# Recognition of an AprI/Inh inhibitor by a minibinder

The target is an AprI/Inh family metalloprotease inhibitor from the Pseudomonas chlororaphis group.

Target sequence: MTPHTLSCKTATWLLATLTIFYGALTMASSLRLADPSELVGHWQLQQAADPANGCTLDLLQNAALGDGAECLSKWIGEAAVGWFPEPDGIAITGREGSKVIFFSRQKDGLYEARLKSDGLIVLQRAAN

Starting binder sequence: QYIPKYILERLKNSGNPKKIIYAIKDLKDYYMRLYDKAPPEEREEIEFEYYQAIEIIFFEYFN

Computed backbone of the complex, before any changes:
Amino acid sequence: MTPHTLSCKTATWLLATLTIFYGALTMASSLRLADPSELVGHWQLQQAADPANGCTLDLLQNAALGDGAECLSKWIGEAAVGWFPEPDGIAITGREGSKVIFFSRQKDGLYEARLKSDGLIVLQRAAN
Amino acid sequence: QYIPKYILERLKNSGNPKKIIYAIKDLKDYYMRLYDKAPPEEREEIEFEYYQAIEIIFFEYFN
């Protein structure tokens, strides 16, 4: 990233100095983002308080949700349509593309989110 | 790059102003999670990274 201004006008020297300094720091603090292909596939959704009444959830390559999208939508009270990875979890998006729930990574293949009721839901890789 | 890759991808592919707003919300949410989990001595750096990321988004999408 470079500034567009090169003149001696009233541009602040602090911005130029901070820009160089920030570049070095951001490299050091980045988390590893999972590639979407690593997350595509079949997952199991369960409410921690009632694990016997779970659903499957399919994460598709085109960033859509497959089977189980309606089950998740019912639990969260709004449409769940798509998904994308974040460095620390998986975001679920609604019809307009906004995030409607976030599954935080607990370990590889195990994610957790909280419903509006404060109930815990778990997302795990489905067994083959 | 100091902006998370997933945010850059949403920005690069966005022609819809709502998607830019959603990308900004997602960036804020991510940095808030980093801030909340970080030890106190790292929090100032995380906050500066957030403000710099916002500054880049502003100049790339409003110029």

Every structure and outcome described here reflects how a prediction model sees the interface, and none comes from an experiment.

## Around the target's Glu86

The first design, R33N in the binder's second helix, is a predicted loss against the start. Arg33 forms salt bridges with the target's Glu86 and Asp88 and rests against its Phe102, despite the like charge of Lys99 nearby. The variant cannot be placed reliably on the target, probably because short, neutral asparagine cannot replace those bridges.

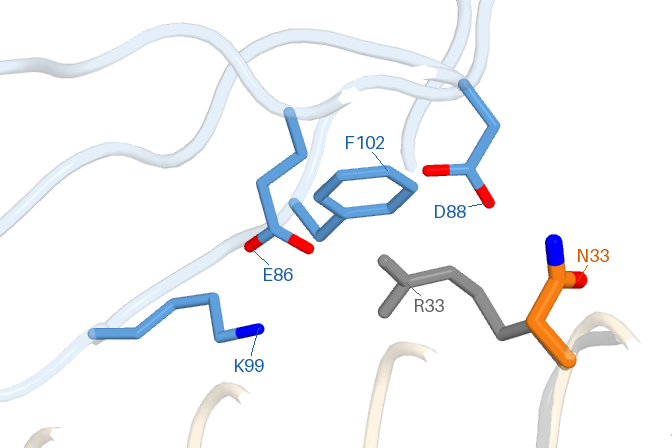
R33N overlaid on the earlier pose, with the old side chain gray, the new one orange, and target residues Glu86, Asp88, Lys99 and Phe102 blue. The close-ups each come from a single predicted structure, whose polar contacts are dashed; some don't hold up in repeat predictions, and the text doesn't count them.

Y6Q, in the first helix, is predicted to diminish binding. Tyr6 lies against the target's Leu33, Phe84, Glu86 and Pro87 and hydrogen-bonds to Glu86. Glutamine can also form hydrogen bonds, yet it leaves the binder's position uncertain, which suggests that the ring's broad nonpolar face matters.

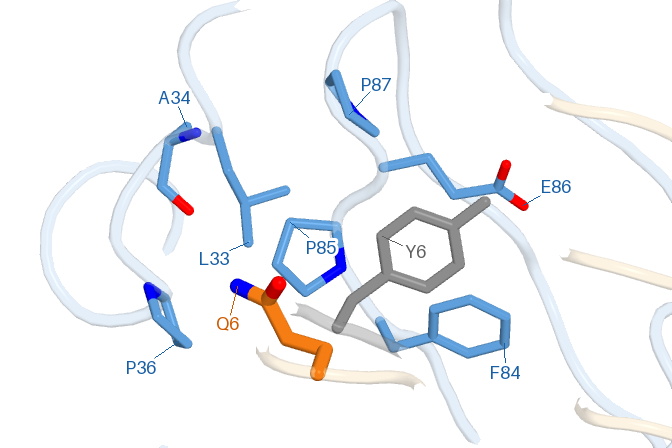
Y6Q overlaid on the earlier pose, near target Leu33, Phe84, Glu86 and Pro87.

R33K is predicted to be harmful. Lysine keeps the positive charge, but no dependable complex emerges. Charge alone therefore seems insufficient: arginine's flat guanidinium group may be better shaped to span the target's two carboxylates.

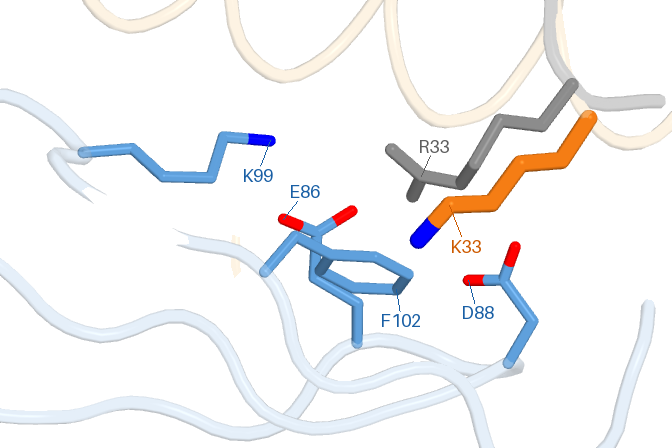
R33K overlaid on the earlier pose, with target Glu86, Asp88, Lys99 and Phe102.

Combining R10M, Y22F and K37Q gives a predicted loss. The binder's Arg10 touches target Phe84 and hydrogen-bonds to the Gly97 backbone. Its Tyr22 lies along target Glu96, Gly97 and Ser98, hydrogen-bonding to Glu96, while its Lys37 only grazes Asp88 and Ser104. Removing those hydrogen-bond donors may explain the variant's uncertain placement, but no single mutation can be blamed.

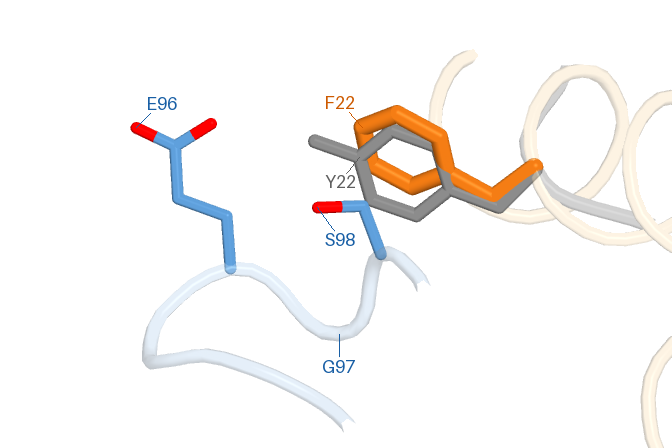
Y22F overlaid on the earlier pose, beside target Glu96, Gly97 and Ser98.

The R33I design is predicted to diminish binding. Isoleucine offers nonpolar surface that might suit the target's Phe102, but nothing to pair with Glu86 or Asp88, and the binding mode is unresolved. All three replacements point to a need for arginine's combination of reach, charge and shape.

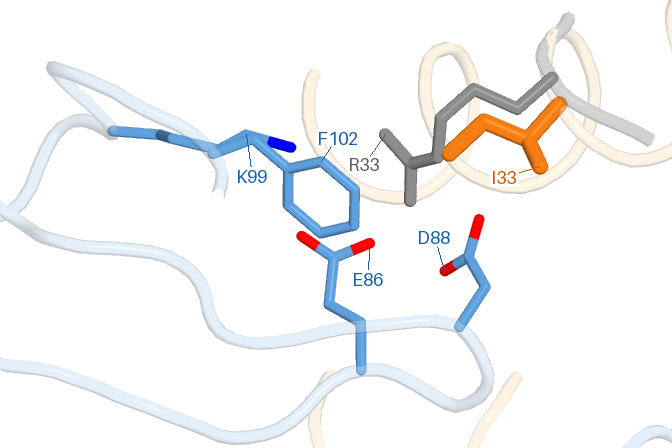
R33I overlaid on the earlier pose, facing target Glu86, Asp88, Lys99 and Phe102.

## The binder's N-terminal region and the target's Lys99

Y2H brings a predicted gain and replaces the start as the running best. Neither tyrosine nor histidine at this loop position keeps a lasting contact with the target. The binder shifts its pose, but the contacts do not explain the improvement.

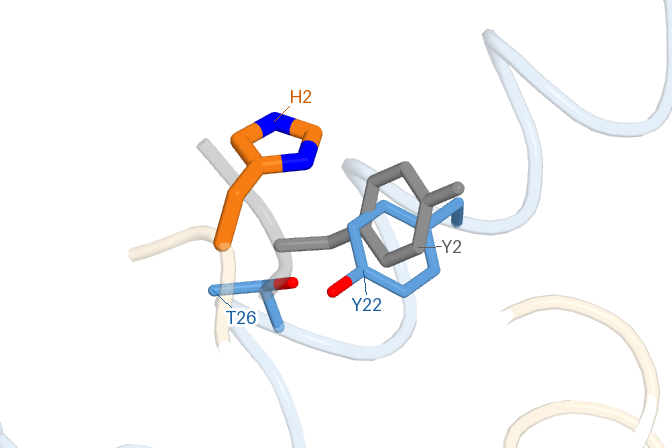
Y2H, with the target's own Tyr22 and Thr26.

D29A, in the second helix, produces a large predicted loss. Asp29 forms a salt bridge with the target's Lys99, and with alanine the model finds no convincing arrangement of the two proteins. The binder's Asp26, which pairs with the same lysine in the starting design, apparently cannot compensate.

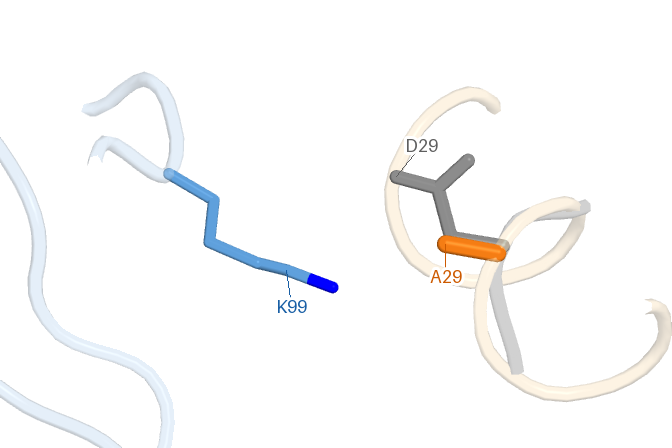
D29A overlaid on the earlier pose, opposite target Lys99.

Y6F is predicted to boost binding greatly, and it joins Y2H in the running best. In the Y2H design, Tyr6 contacts only the target's Leu33. With Phe6 the pose moves, and the ring meets Leu33, Phe84, Glu86 and Pro87. The binder's Lys5 also gains contact with Leu33, while its Asp26 comes near the like-charged Glu86. Without a hydroxyl that needs water or a hydrogen-bond partner, the ring may settle more easily into this largely nonpolar patch.

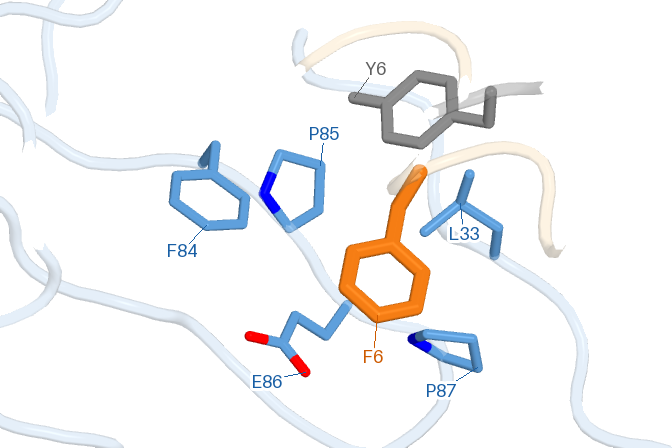
Y6F, with the old binder overlaid on the new pose, among target Leu33, Phe84, Pro85, Glu86 and Pro87.

## The binder's third helix and the target's Leu33 patch

F48L, in the third helix, is predicted to be harmless but offers no advantage, so it is not kept. The pose shifts, though neither residue engages the target consistently, which fits the neutral outcome.

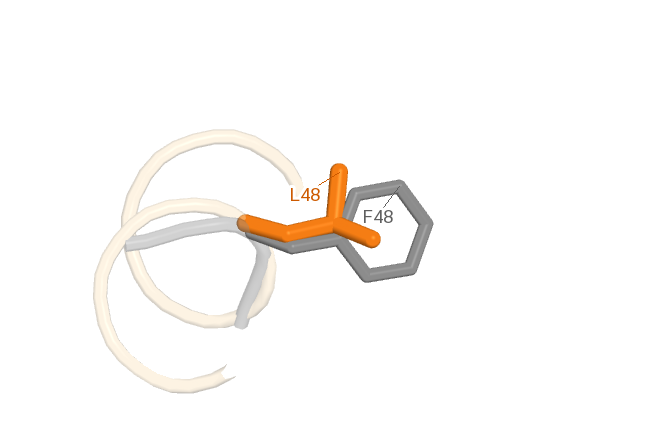
F48L, with the old binder overlaid on the new pose and no target residue near enough to draw.

With E42D, predicted binding is about the same, and the running best stands. This mutation shortens a third-helix side chain while preserving its charge. The binder moves, but neither acid finds a regular partner on the target.

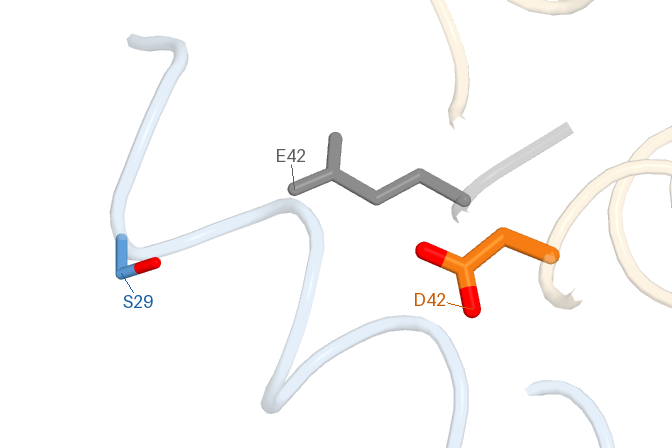
E42D, shown with target Ser29.

Together, H2P, Y51K and F59K are predicted to be very harmful. None of these positions holds a stable target contact before or after, so contacts leave the result unexplained, although the pose changes. Proline might constrain the N-terminal loop, or exchanging two aromatic residues for lysines might disturb the third helix.

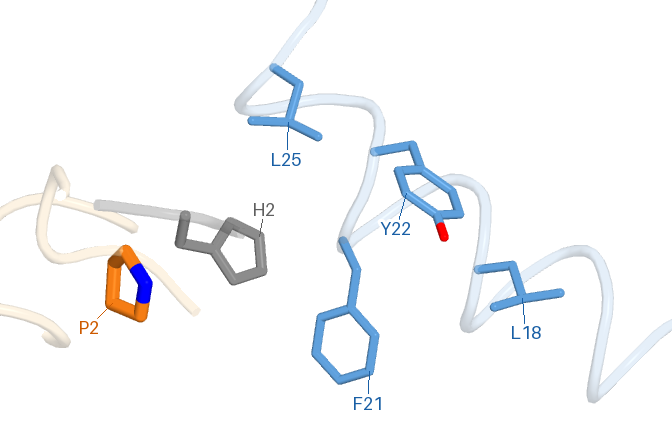
H2P, with the target's Leu18, Phe21, Tyr22 and Leu25.

F6M causes a large predicted loss. Phe6 fits against the target's Leu33, Phe84, Glu86 and Pro87, whereas the methionine variant has no trustworthy pose. Methionine is nonpolar but flexible, so this result, like Y6Q, suggests that the patch prefers a rigid aromatic ring.

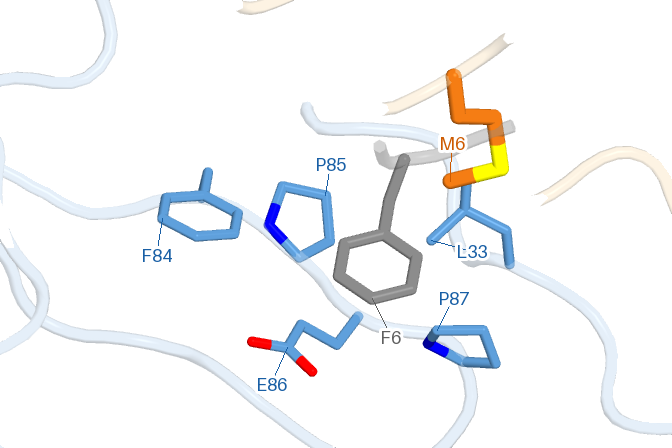
F6M overlaid on the earlier pose, against target Leu33, Phe84, Glu86 and Pro87.

The design carrying H2Y, A23G and I56T is predicted to be roughly neutral and is not carried forward. The pose shifts, with no persistent target contact at any of these sites in either version. Restoring Tyr2 has no evident cost in this company, so the benefit of His2 may depend on context or be offset by the other mutations.

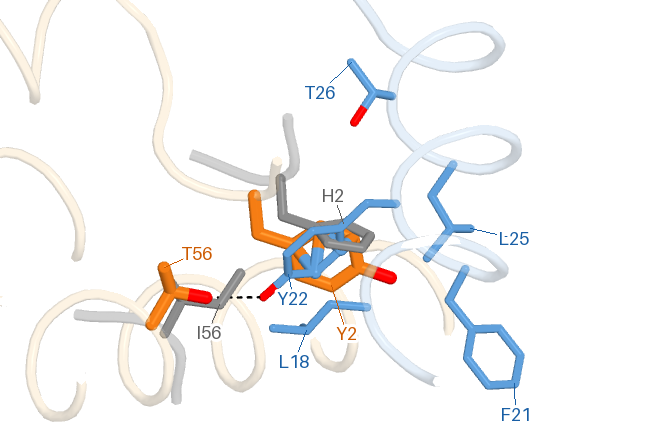
H2Y and I56T, with the target's Leu18, Phe21, Tyr22, Leu25 and Thr26.

## The second helix and its surroundings

D26W is predicted to diminish binding sharply. The binder's Asp26 bridges to target Lys99 while sitting close to Glu86. Tryptophan would relieve that repulsion, but it removes the salt bridge and adds considerable bulk. Either effect could explain why the binder no longer has a well-defined position.

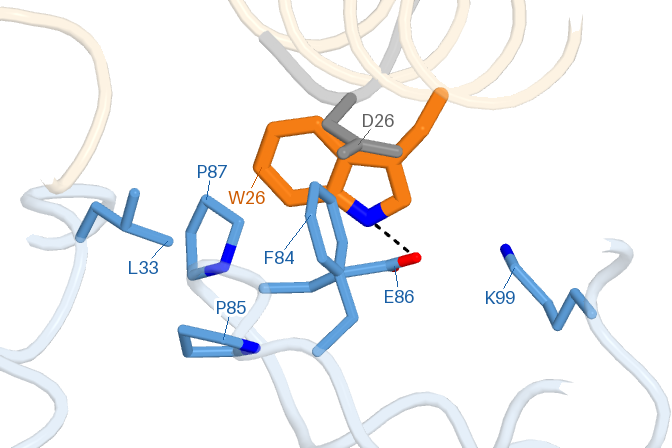
D26W amid target Leu33, Phe84, Glu86, Pro87 and Lys99.

F59L makes little predicted difference, and the running best keeps Phe59. Although the pose changes, neither side chain at this third-helix site stays in touch with the target.

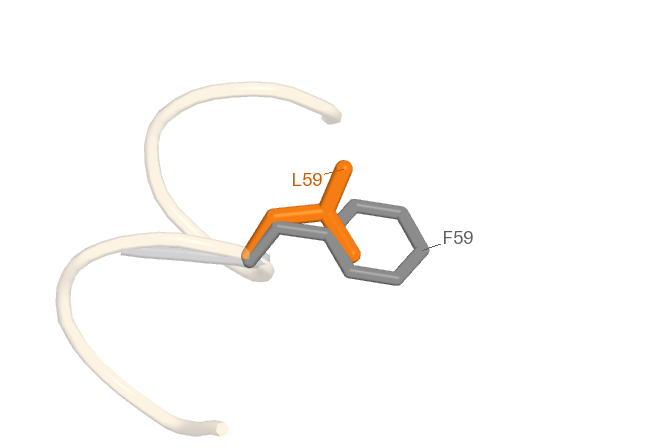
F59L, with the old binder overlaid on the new pose and no target residue within drawing range.

R10K, Y30R and E49W together yield a large predicted loss. The binder's Arg10 contacts target Phe84 and the Gly97 backbone, its Tyr30 leans on Pro87 and Asp88, and its Glu49 has no regular partner. The variant's placement is too uncertain to assign contacts. Lysine may imitate Arg10 poorly, or Pro87 may need the tyrosine ring, but these effects cannot be separated.

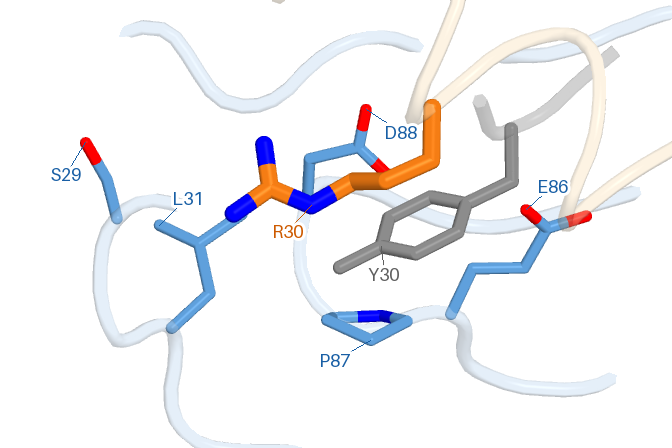
Y30R overlaid on the earlier pose, near target Leu31, Glu86, Pro87 and Asp88.

R33Y is predicted to be strongly harmful. A ring could in principle pair with the target's Phe102, but tyrosine cannot reproduce arginine's salt bridges to Glu86 and Asp88, and no reliable complex results. Arginine again appears the best match among the residues tried.

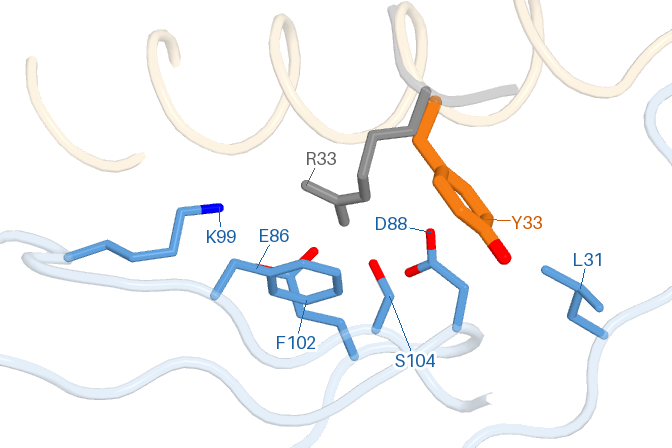
R33Y overlaid on the earlier pose, with target Glu86, Asp88, Lys99 and Phe102.

## The rim of the interface

N16D, K19M and F59K are jointly predicted to be helpful, and all three enter the running best. Binder positions 16, in a loop, and 59 make no sustained target contact before or after. In the second helix, Lys19 brushes the target's Glu96, and Met19 brushes both Glu96 and Gly97. The pose shifts, and the binder's Tyr22 stops resting on Glu96. These small changes do not explain the gain, and no mutation can take sole credit. F59K also belongs to an earlier losing combination, which shows how little a group's outcome says about each member.

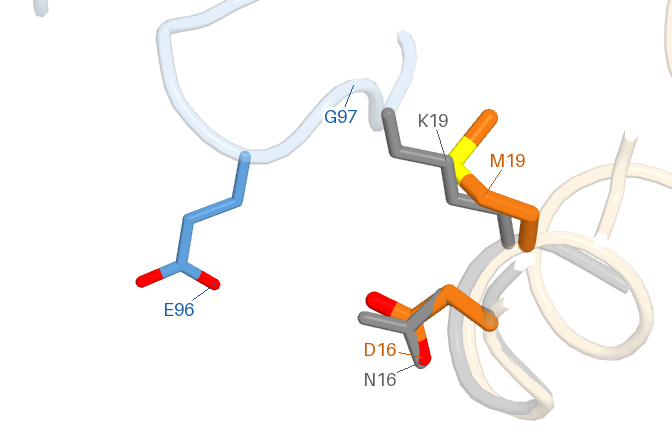
K19M and N16D, with the old binder overlaid on the new pose, near target Glu96 and Gly97.

K5E, in the first helix, leads to a large predicted loss and is discarded. Lys5 lies against the target's Leu33, whereas Glu5 makes no enduring contact. Since leucine is uncharged, lysine probably contributes through its long hydrocarbon stem, though the charge reversal may also matter.

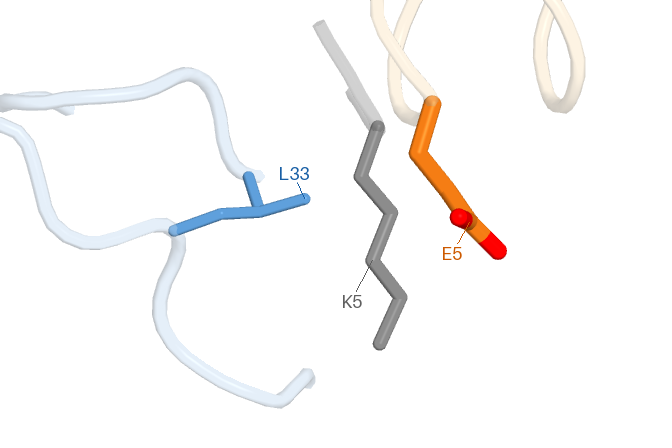
K5E beside target Leu33.

## The interface as a whole

The overall best design carries Y2H, Y6F, N16D, K19M and F59K. It represents a large predicted gain over the start, and its interface is modelled with confidence.

Final binder sequence: QHIPKFILERLKNSGDPKMIIYAIKDLKDYYMRLYDKAPPEEREEIEFEYYQAIEIIFKEYFN

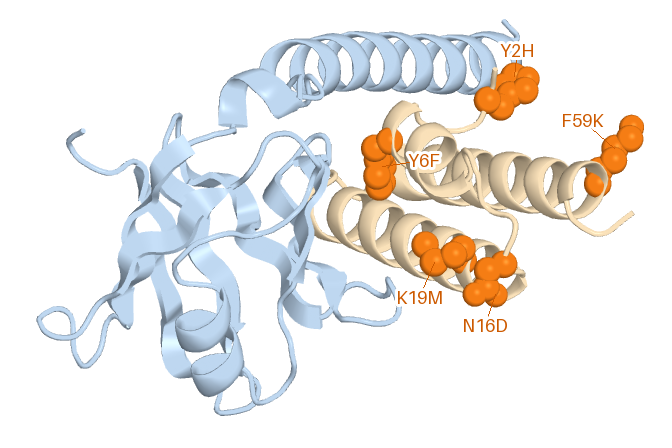
The final complex, with the target pale blue, the binder pale orange, and side chains that differ from the start as orange spheres.

On the binder's first helix, the predictions favor an aromatic ring at position 6 against the target's Leu33, Phe84, Glu86 and Pro87. Phenylalanine does best, while glutamine and methionine are disfavored. Beside it, position 5 prefers lysine, which reaches Leu33, to glutamate.

On the second helix, they favor complementary charges: Asp26 and Asp29 for the target's Lys99, and Arg33 for its Glu86 and Asp88. Mutations that remove these charges are best avoided, and even lysine falls short at position 33.

The binder's Arg10, Tyr22 and Tyr30 complete the interface, supplying a hydrogen bond to the target's Gly97 backbone and rings that cover its loops. The predictions support keeping them, though less firmly, because each is changed only in combination. The third helix makes no consistent contact and tolerates the conservative single mutations tried. Above all, the predictions favor a binder that sets a flat, nonpolar ring on the Leu33 patch and matches the neighboring charges with two aspartates and an arginine.